Ribosome-binding factor A, from bacteria, poses a problem of mixed chemistry. The site runs along a helix where exposed isoleucines lie among charged residues, many of them acidic, and continues onto neighbouring strands bearing a glutamate and a tyrosine. A binder has to cover greasy surface without leaving the nearby charges buried and unpaired.

The target sequence: MPSPIRLTRINDRFQQELSMMFARSEVRDPRVAGVTVTEVSVDREFSYAEIYVSAVEGITRSDEILKGLESATPFIRKYLSDRIELRSFPRLRFHWDVTPEKADRIEQIIAAIHADDKKKK

The starting design, a helical minibinder of 90 residues: QPELLKELLPLVKKYKKQKFSRRARRQLFRFFEKAVKLLQKKGKSHEKEIEELEEEAEALLENIKMTPSQRRLMRKLFKNFIEIAKKRSQ

Here is the predicted structure of the unmutated complex.
Amino acid sequence: MPSPIRLTRINDRFQQELSMMFARSEVRDPRVAGVTVTEVSVDREFSYAEIYVSAVEGITRSDEILKGLESATPFIRKYLSDRIELRSFPRLRFHWDVTPEKADRIEQIIAAIHADDKKKK
Amino acid sequence: QPELLKELLPLVKKYKKQKFSRRARRQLFRFFEKAVKLLQKKGKSHEKEIEELEEEAEALLENIKMTPSQRRLMRKLFKNFIEIAKKRSQ
Repeated sequence: MPSPIRLTRINDRFQQELSMMFARSEVRDPRVAGVTVTEVSVDREFSYAEIYVSAVEGITRSDEILKGLESATPFIRKYLSDRIELRSFPRLRFHWDVTPEKADRIEQIIAAIHADDKKKK
Repeated sequence: QPELLKELLPLVKKYKKQKFSRRARRQLFRFFEKAVKLLQKKGKSHEKEIEELEEEAEALLENIKMTPSQRRLMRKLFKNFIEIAKKRSQ
């Protein structure tokens, strides 16, 4: 069973390779355009890699992007397996990450409170 | 208070650039959601909620894995939120 430090390095390597793959447009499906990888979590048994994604457009693009990623899964898995050596290569599961847009909402609320306080002068 | 809110926005922008795990981001968002709701309220009836927020901030600083620079940022961010909430409840 890999150590926590080795799992962290594997997760980082997956995220790095995926980010470069998307930046270079290696996946040609237009549905994945603009996708950003926010986190990867590979389990200790190397059965699954949970890949979290977002896009600047937010949740409105989530179905489109996830369908493109699911369709491209055999290509993406092969791409990663050619570049990352593991005893057995995990199956990929893609998930939408709402936390970037939630953080944006918090910032917007603070800005509105600030603007509202200035108006009371 | 406008000056404290003005200082808060850059801190939130710095937070958004940090690399936290998804689990950590969900826990931190829970704090931020409670904090902004409290900032939107008026009156003195919020002392209990402020105490709960202070307790949650200390728990998050203790339990979430952070680099020293992340810890400094989050401590300042939490302190700023709580200070604003206290002043608005007066």

All structures and outcomes here are computed predictions, and none comes from an assay. Every change is made in the binder, on the parent sequence, meaning the best design so far.

Predicted binding, given Gln1Lys + Leu8Trp + Lys42Asp, drops sharply. In the parent, Leu8 of helix 1 rests against target Ile110, while the loop residues Gln1 and Lys42 lie near target Asp117 and Lys120 respectively. The mutant cannot be placed reliably. Both charge changes look complementary, so crowding by tryptophan is the likelier cause, though it is not isolated.

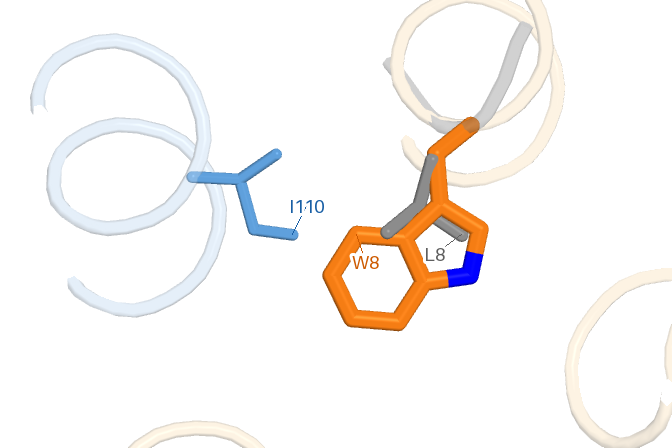
Leu8Trp overlaid on the parent's pose beside target Ile110, with the old side chain gray, the new one orange and the target blue. Each close-up shows one of several predicted models, with close polar atoms joined by dashes; the text counts only contacts that most of the models share.

Gln1Asn + Arg22Glu + Arg25Ile deserves a look, because it severely impairs modelled binding. In helix 2 of the parent, Arg22 hydrogen-bonds to target Tyr52 and, through its backbone, Glu39. Arg25 forms salt bridges with target Glu39 and Asp97 and a hydrogen bond with Thr99. No dependable pose remains, plausibly because this acidic patch loses its counter-charges and faces another acid.

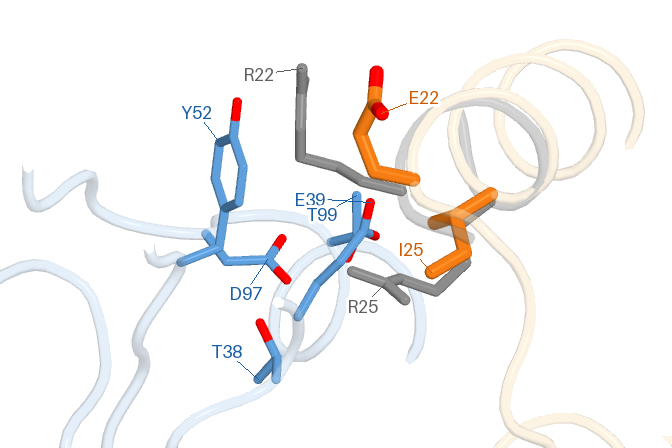
Arg22Glu + Arg25Ile overlaid on the parent's pose, with target Glu39, Tyr52, Asp97 and Thr99.

With Leu9Met + Lys13Leu + Lys19Ile, the binder is predicted to hold far less tightly. The parent's Leu9 covers target Ile110 and Ala111, Lys13 pairs with target Glu107, and Lys19 only grazes target Gln15. Leucine cannot keep the salt bridge, but without a trustworthy pose the cause stays open.

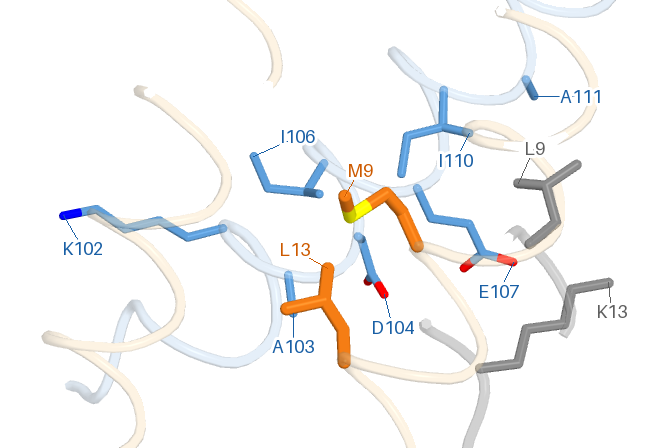
Leu9Met + Lys13Leu overlaid on the parent's pose, with target Glu107, Ile110 and Ala111.

Lys6His + Tyr15Phe + Leu39Tyr yields a much looser predicted binder, with no settled placement. The original side chains only brush target His114, Ala103 and Ile113 respectively, so their contacts do not explain the loss.

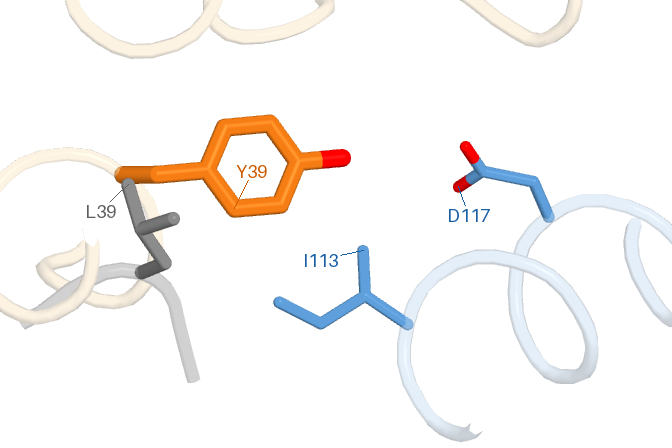
Leu39Tyr near target Ile113 and Asp117.

If Pro2Val + Glu33Asn + Arg88Tyr goes ahead, the parent sequence is expected to remain the better binder by far. Pro2 and Glu33 make little contact, whereas Arg88 in helix 4 forms a salt bridge with target Asp117. Losing that pair may contribute, but the mutant gives no reliable complex to inspect.

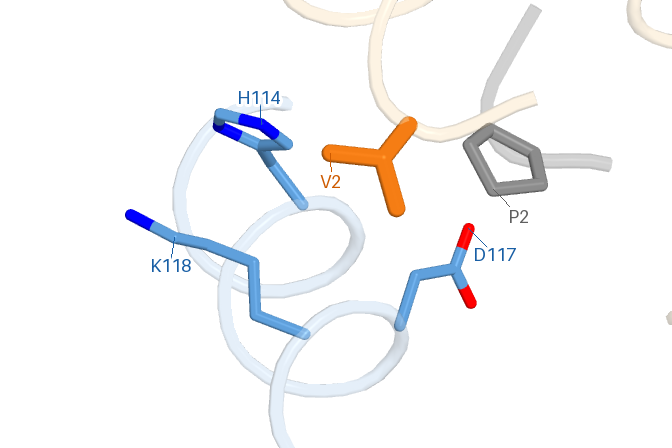
Pro2Val near target His114, Asp117 and Lys118.

Set against the parent sequence, the Pro2Thr + Val12Arg + Phe29Glu mutant has far inferior computed binding and an uncertain position. The parent's Val12 lies against target Glu107, and Phe29 against target Lys102 and Ile106. Although the new charges look complementary, they may be costly to bury beside the target's isoleucines. The starting design is still the parent.

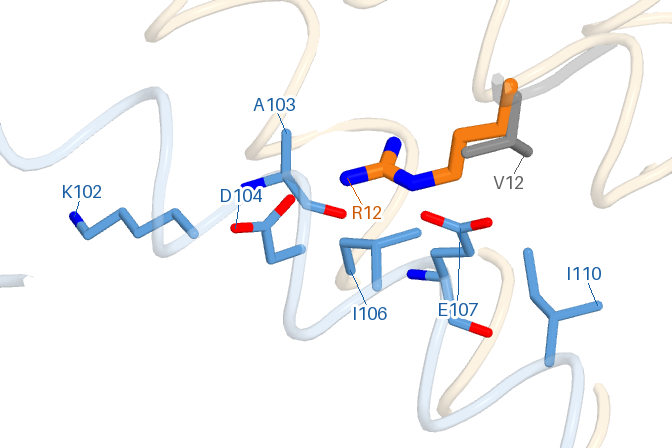
Val12Arg overlaid on the parent's pose, with target Ala103, Ile106, Glu107 and Ile110.

Predicted binding, given Gln1Met + Val12Phe + Arg22His, rises. Where valine meets only target Glu107, Phe12 spreads across target Ala103, Ile106, Glu107 and Ile110. His22 keeps the backbone hydrogen bond to target Glu39 and the contact with Tyr52, but its other hydrogen bond moves from target Tyr52 to Asp97. Met1 stays peripheral. Fuller coverage of the helix by the phenyl ring is a plausible reason, though no change is tested alone. All three are carried forward.

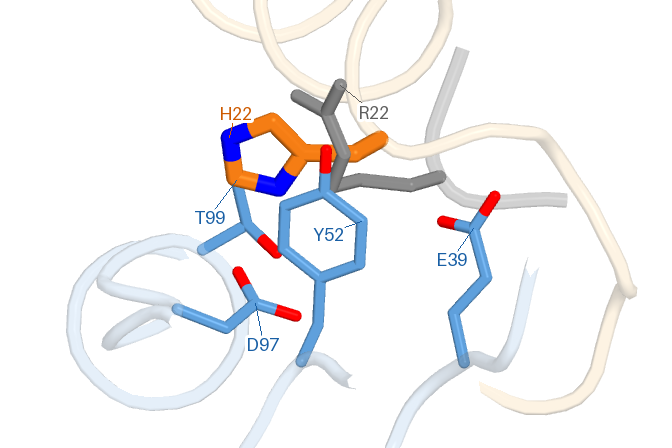
Arg22His among target Glu39, Tyr52, Asp97 and Thr99.

Pro2Asp + Arg26Val + Phe31Trp deserves a look, because it improves modelled binding. The contacts do not say why. Asp2 brings a like charge near target Asp117, Val26 skims target Thr99 as arginine does, and position 31 stays off the interface. His22 even loses its hydrogen bond to target Asp97. This mutant becomes the parent sequence.

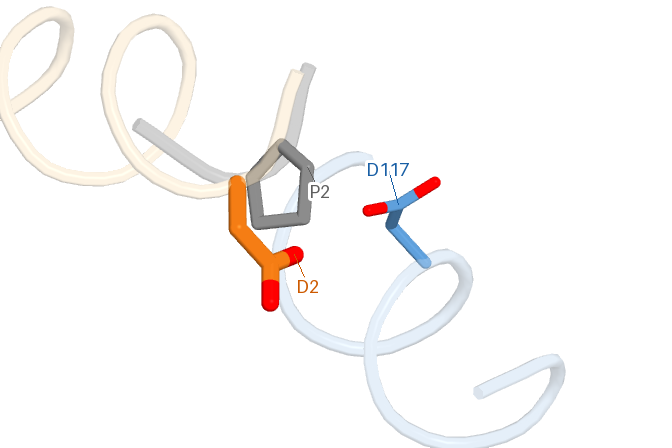
Pro2Asp beside target Asp117.

With Met1Gln + Arg25Pro + Phe81His, the binder is predicted to hold far less tightly, and has no credible pose. Proline removes Arg25's links to target Glu39, Asp97 and Thr99 and may distort helix 2. Histidine puts a polar ring where Phe81 of helix 4 meets target Ile110. Either could be responsible.

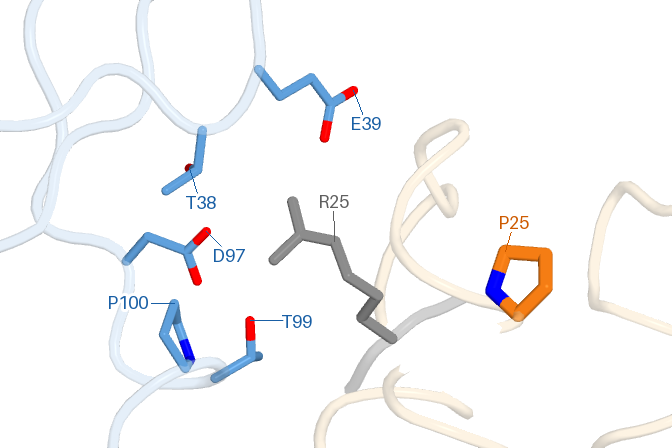
Arg25Pro overlaid on the parent's pose, with target Glu39, Asp97 and Thr99.

Leu5Phe + Leu8Phe + His22Asp yields a much looser predicted binder that cannot be placed with confidence. In the parent, Leu5 touches target Asp117, Leu8 target Ile110, and His22 target Glu39 and Tyr52. Aspartate may be repelled by the acidic patch, and a ring at position 8 may be too bulky.

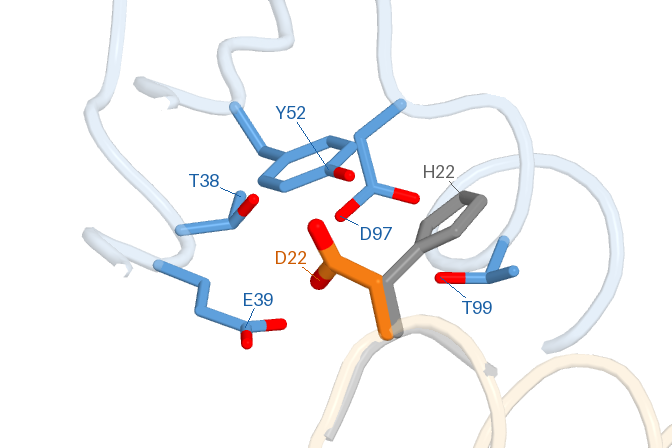
His22Asp overlaid on the parent's pose, with target Glu39, Tyr52 and Asp97.

If Glu62Lys goes ahead, the parent sequence is expected to be roughly matched. Position 62 in helix 3 makes no lasting target contact with either charge, which fits the result. The change is not kept.

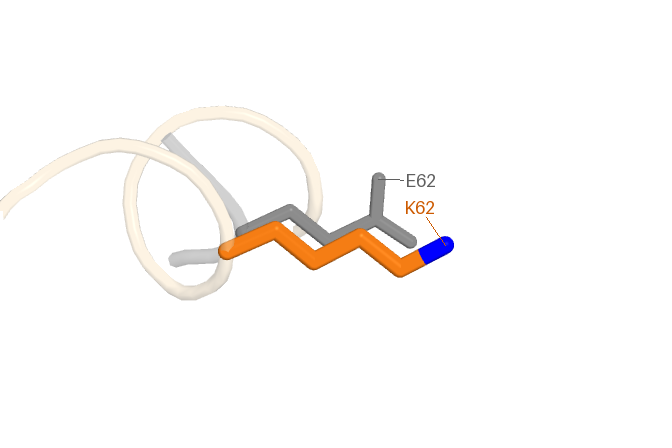
Glu62Lys, with no target residue close enough to draw.

Set against the parent sequence, the Leu5Phe mutant has about the same computed binding. The ring extends the contact from target Asp117 to Ile113 and His114, and binder Asp2 gains a hydrogen bond to that histidine, without evident benefit. Leu5 stays. Since this change is tolerated alone, the earlier loss more likely involves Leu8Phe or His22Asp.

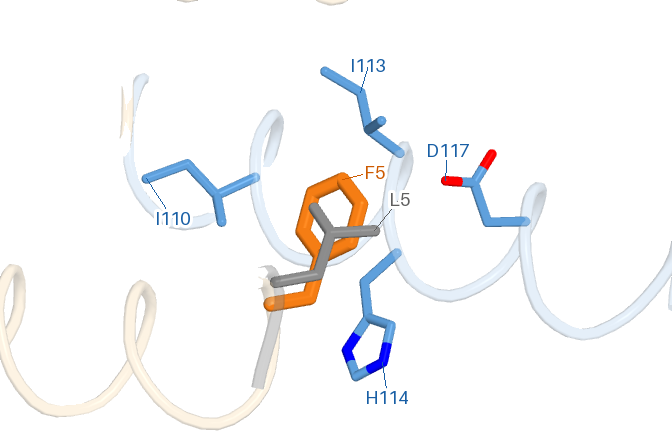
Leu5Phe with target Ile110, Ile113, His114 and Asp117.

Predicted binding, given Lys19Leu + Ser21Tyr + Leu39Met, drops steeply. In this parent, the loop residue Lys19 forms a salt bridge with target Asp12, which leucine gives up. Tyr21, like serine, hardly reaches target Glu39, and Met39 keeps leucine's contact with target Ile113. The lost charge pair is the visible suspect, though not a proven one.

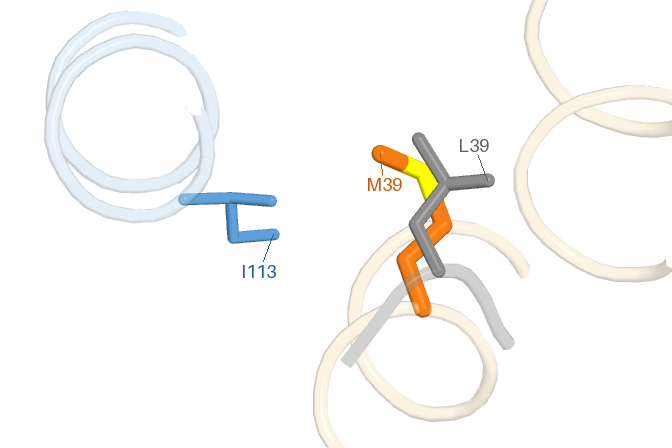
Leu39Met beside target Ile113.

Phe12Leu + Arg25Gln + Phe29Tyr deserves a look, because it severely impairs modelled binding. Leu12 only skims target Ile106 and Ile110, and Gln25 keeps none of arginine's bonds to target Glu39, Asp97 and Thr99. Tyr29 still meets target Lys102 and Ile106 and adds Thr99. The losses at binder positions 12 and 25 probably dominate.

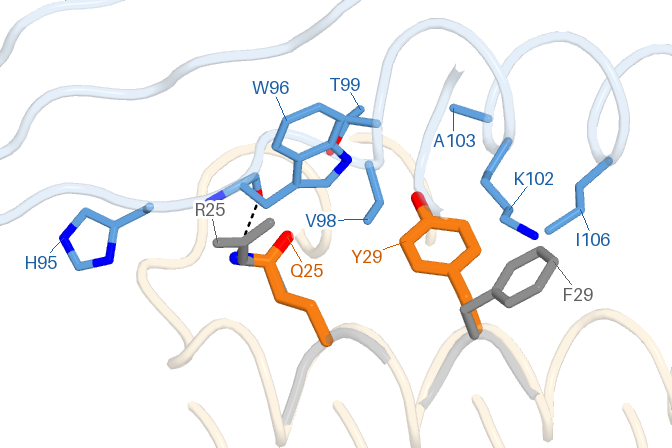
Arg25Gln + Phe29Tyr with target Thr99, Lys102 and Ile106, the parent overlaid on the mutant's pose.

With Phe12Ile + Lys16Gln + Val36Leu, the binder is predicted to hold far less tightly. Ile12 retains target Ile106 and Ile110 but lets go of Ala103 and Glu107. Gln16 trades salt bridges with target Asp104 and Glu107 for hydrogen bonds to Glu107 and the Ala103 backbone. Leu36 adds target Ile110 to valine's Ile106 and Ile109. Thinner coverage and weaker charge pairing may both contribute.

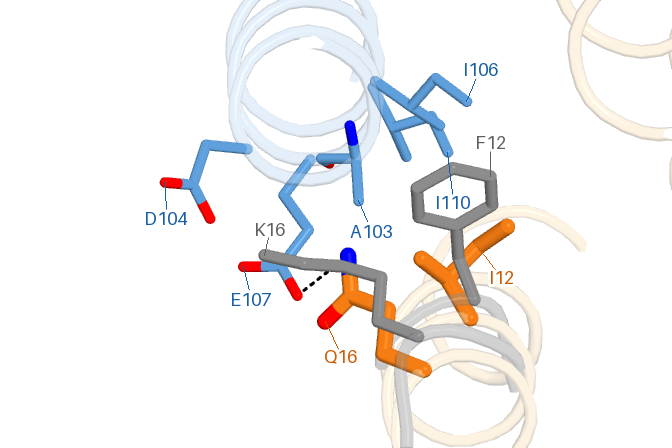
Phe12Ile + Lys16Gln with target Ala103, Asp104, Ile106, Glu107 and Ile110.

Phe29Ile yields a tighter predicted binder. Isoleucine keeps the ring's contacts with target Lys102 and Ile106 and adds Thr99 and Ala103. A turn along helix 2, binder Glu33 now forms a salt bridge with target Lys102 and leans on Ile106. The gain belongs to this change alone, perhaps because a smaller, branched side chain lets the helices sit closer. It is carried forward.

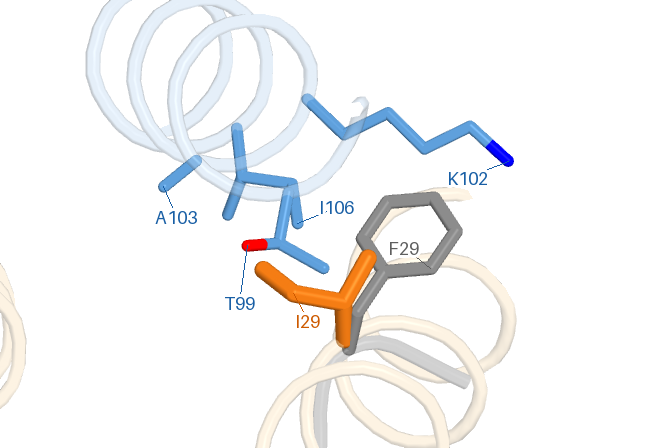
Phe29Ile with target Thr99, Lys102, Ala103 and Ile106.

If Arg88Ile goes ahead, the parent sequence is expected to be roughly matched. Arg88 no longer has its starting salt bridge and only brushes target Ile113 and Asp117, so little seems lost when isoleucine falls out of contact. Arginine stays.

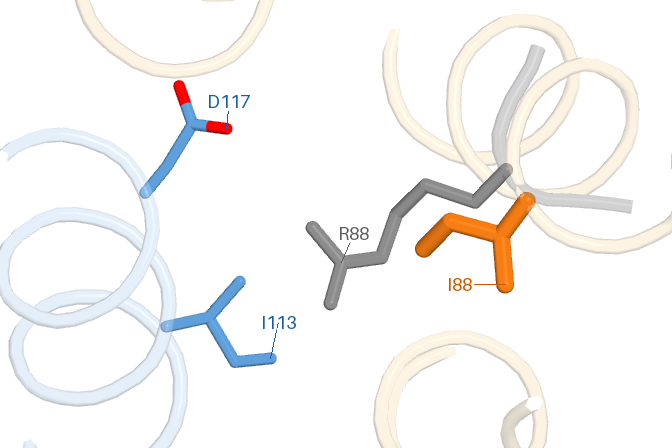
Arg88Ile near target Ile113 and Asp117.

Set against the parent sequence, the Lys16His + His22Tyr + Lys42Trp mutant is essentially indistinguishable in computed binding. His16 still touches target Ala103 but replaces lysine's salt bridges with a hydrogen bond to target Glu107. Tyr22 reproduces histidine's contacts with target Glu39, Tyr52 and Asp97, and position 42 remains out of contact. Lys16's salt bridges thus seem dispensable here, unless another change compensates. The parent is retained.

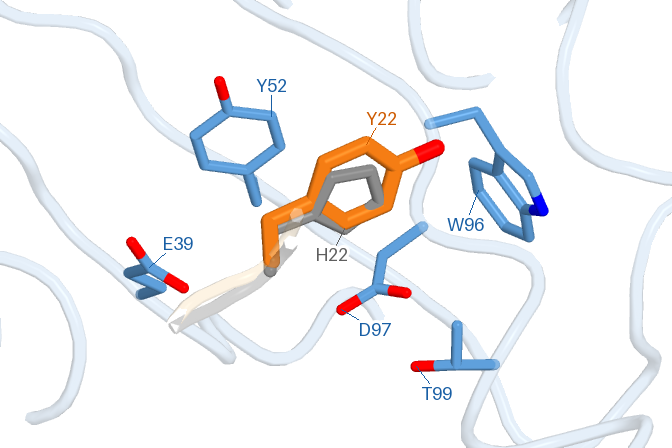
His22Tyr with target Glu39, Tyr52, Trp96 and Asp97.

The best design overall carries Gln1Met + Pro2Asp + Val12Phe + Arg22His + Arg26Val + Phe29Ile + Phe31Trp. Its interface is modelled with confidence, and its predicted binding is far better than the starting design's.

Its sequence: MDELLKELLPLFKKYKKQKFSHRARVQLIRWFEKAVKLLQKKGKSHEKEIEELEEEAEALLENIKMTPSQRRLMRKLFKNFIEIAKKRSQ

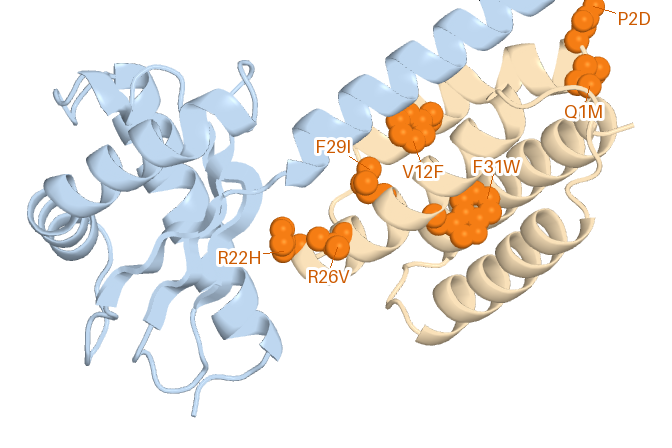
The final complex, with the target pale blue, the binder pale orange and the side chains that differ from the start as orange spheres.

The predictions favor a binder that lays hydrophobic side chains along the target's isoleucine stripe and borders them with complementary charges. At the centre are binder Phe12, spanning target Ala103 to Ile110, and a compact, branched Ile29, the only individually isolated gain. Binder Leu8, Leu9 and Phe81 gather around target Ile110, while binder Phe32, Val36 and Leu39 cover target Ile106, Ile109 and Ile113. On the polar side, the models favor binder Arg25 against target Glu39 and Asp97, and binder Glu33 against target Lys102. Histidine or tyrosine fits at binder position 22, and Lys16, though apparently replaceable, complements target Asp104 and Glu107.

The predictions argue against acids at binder positions 22 and 29, aromatic rings at 8, arginine or aliphatic substitutes for Phe12, and removal of Arg25 or Lys19, although each warning rests on mutants with several changes. The single changes at binder positions 5, 62 and 88 offer no predicted gain.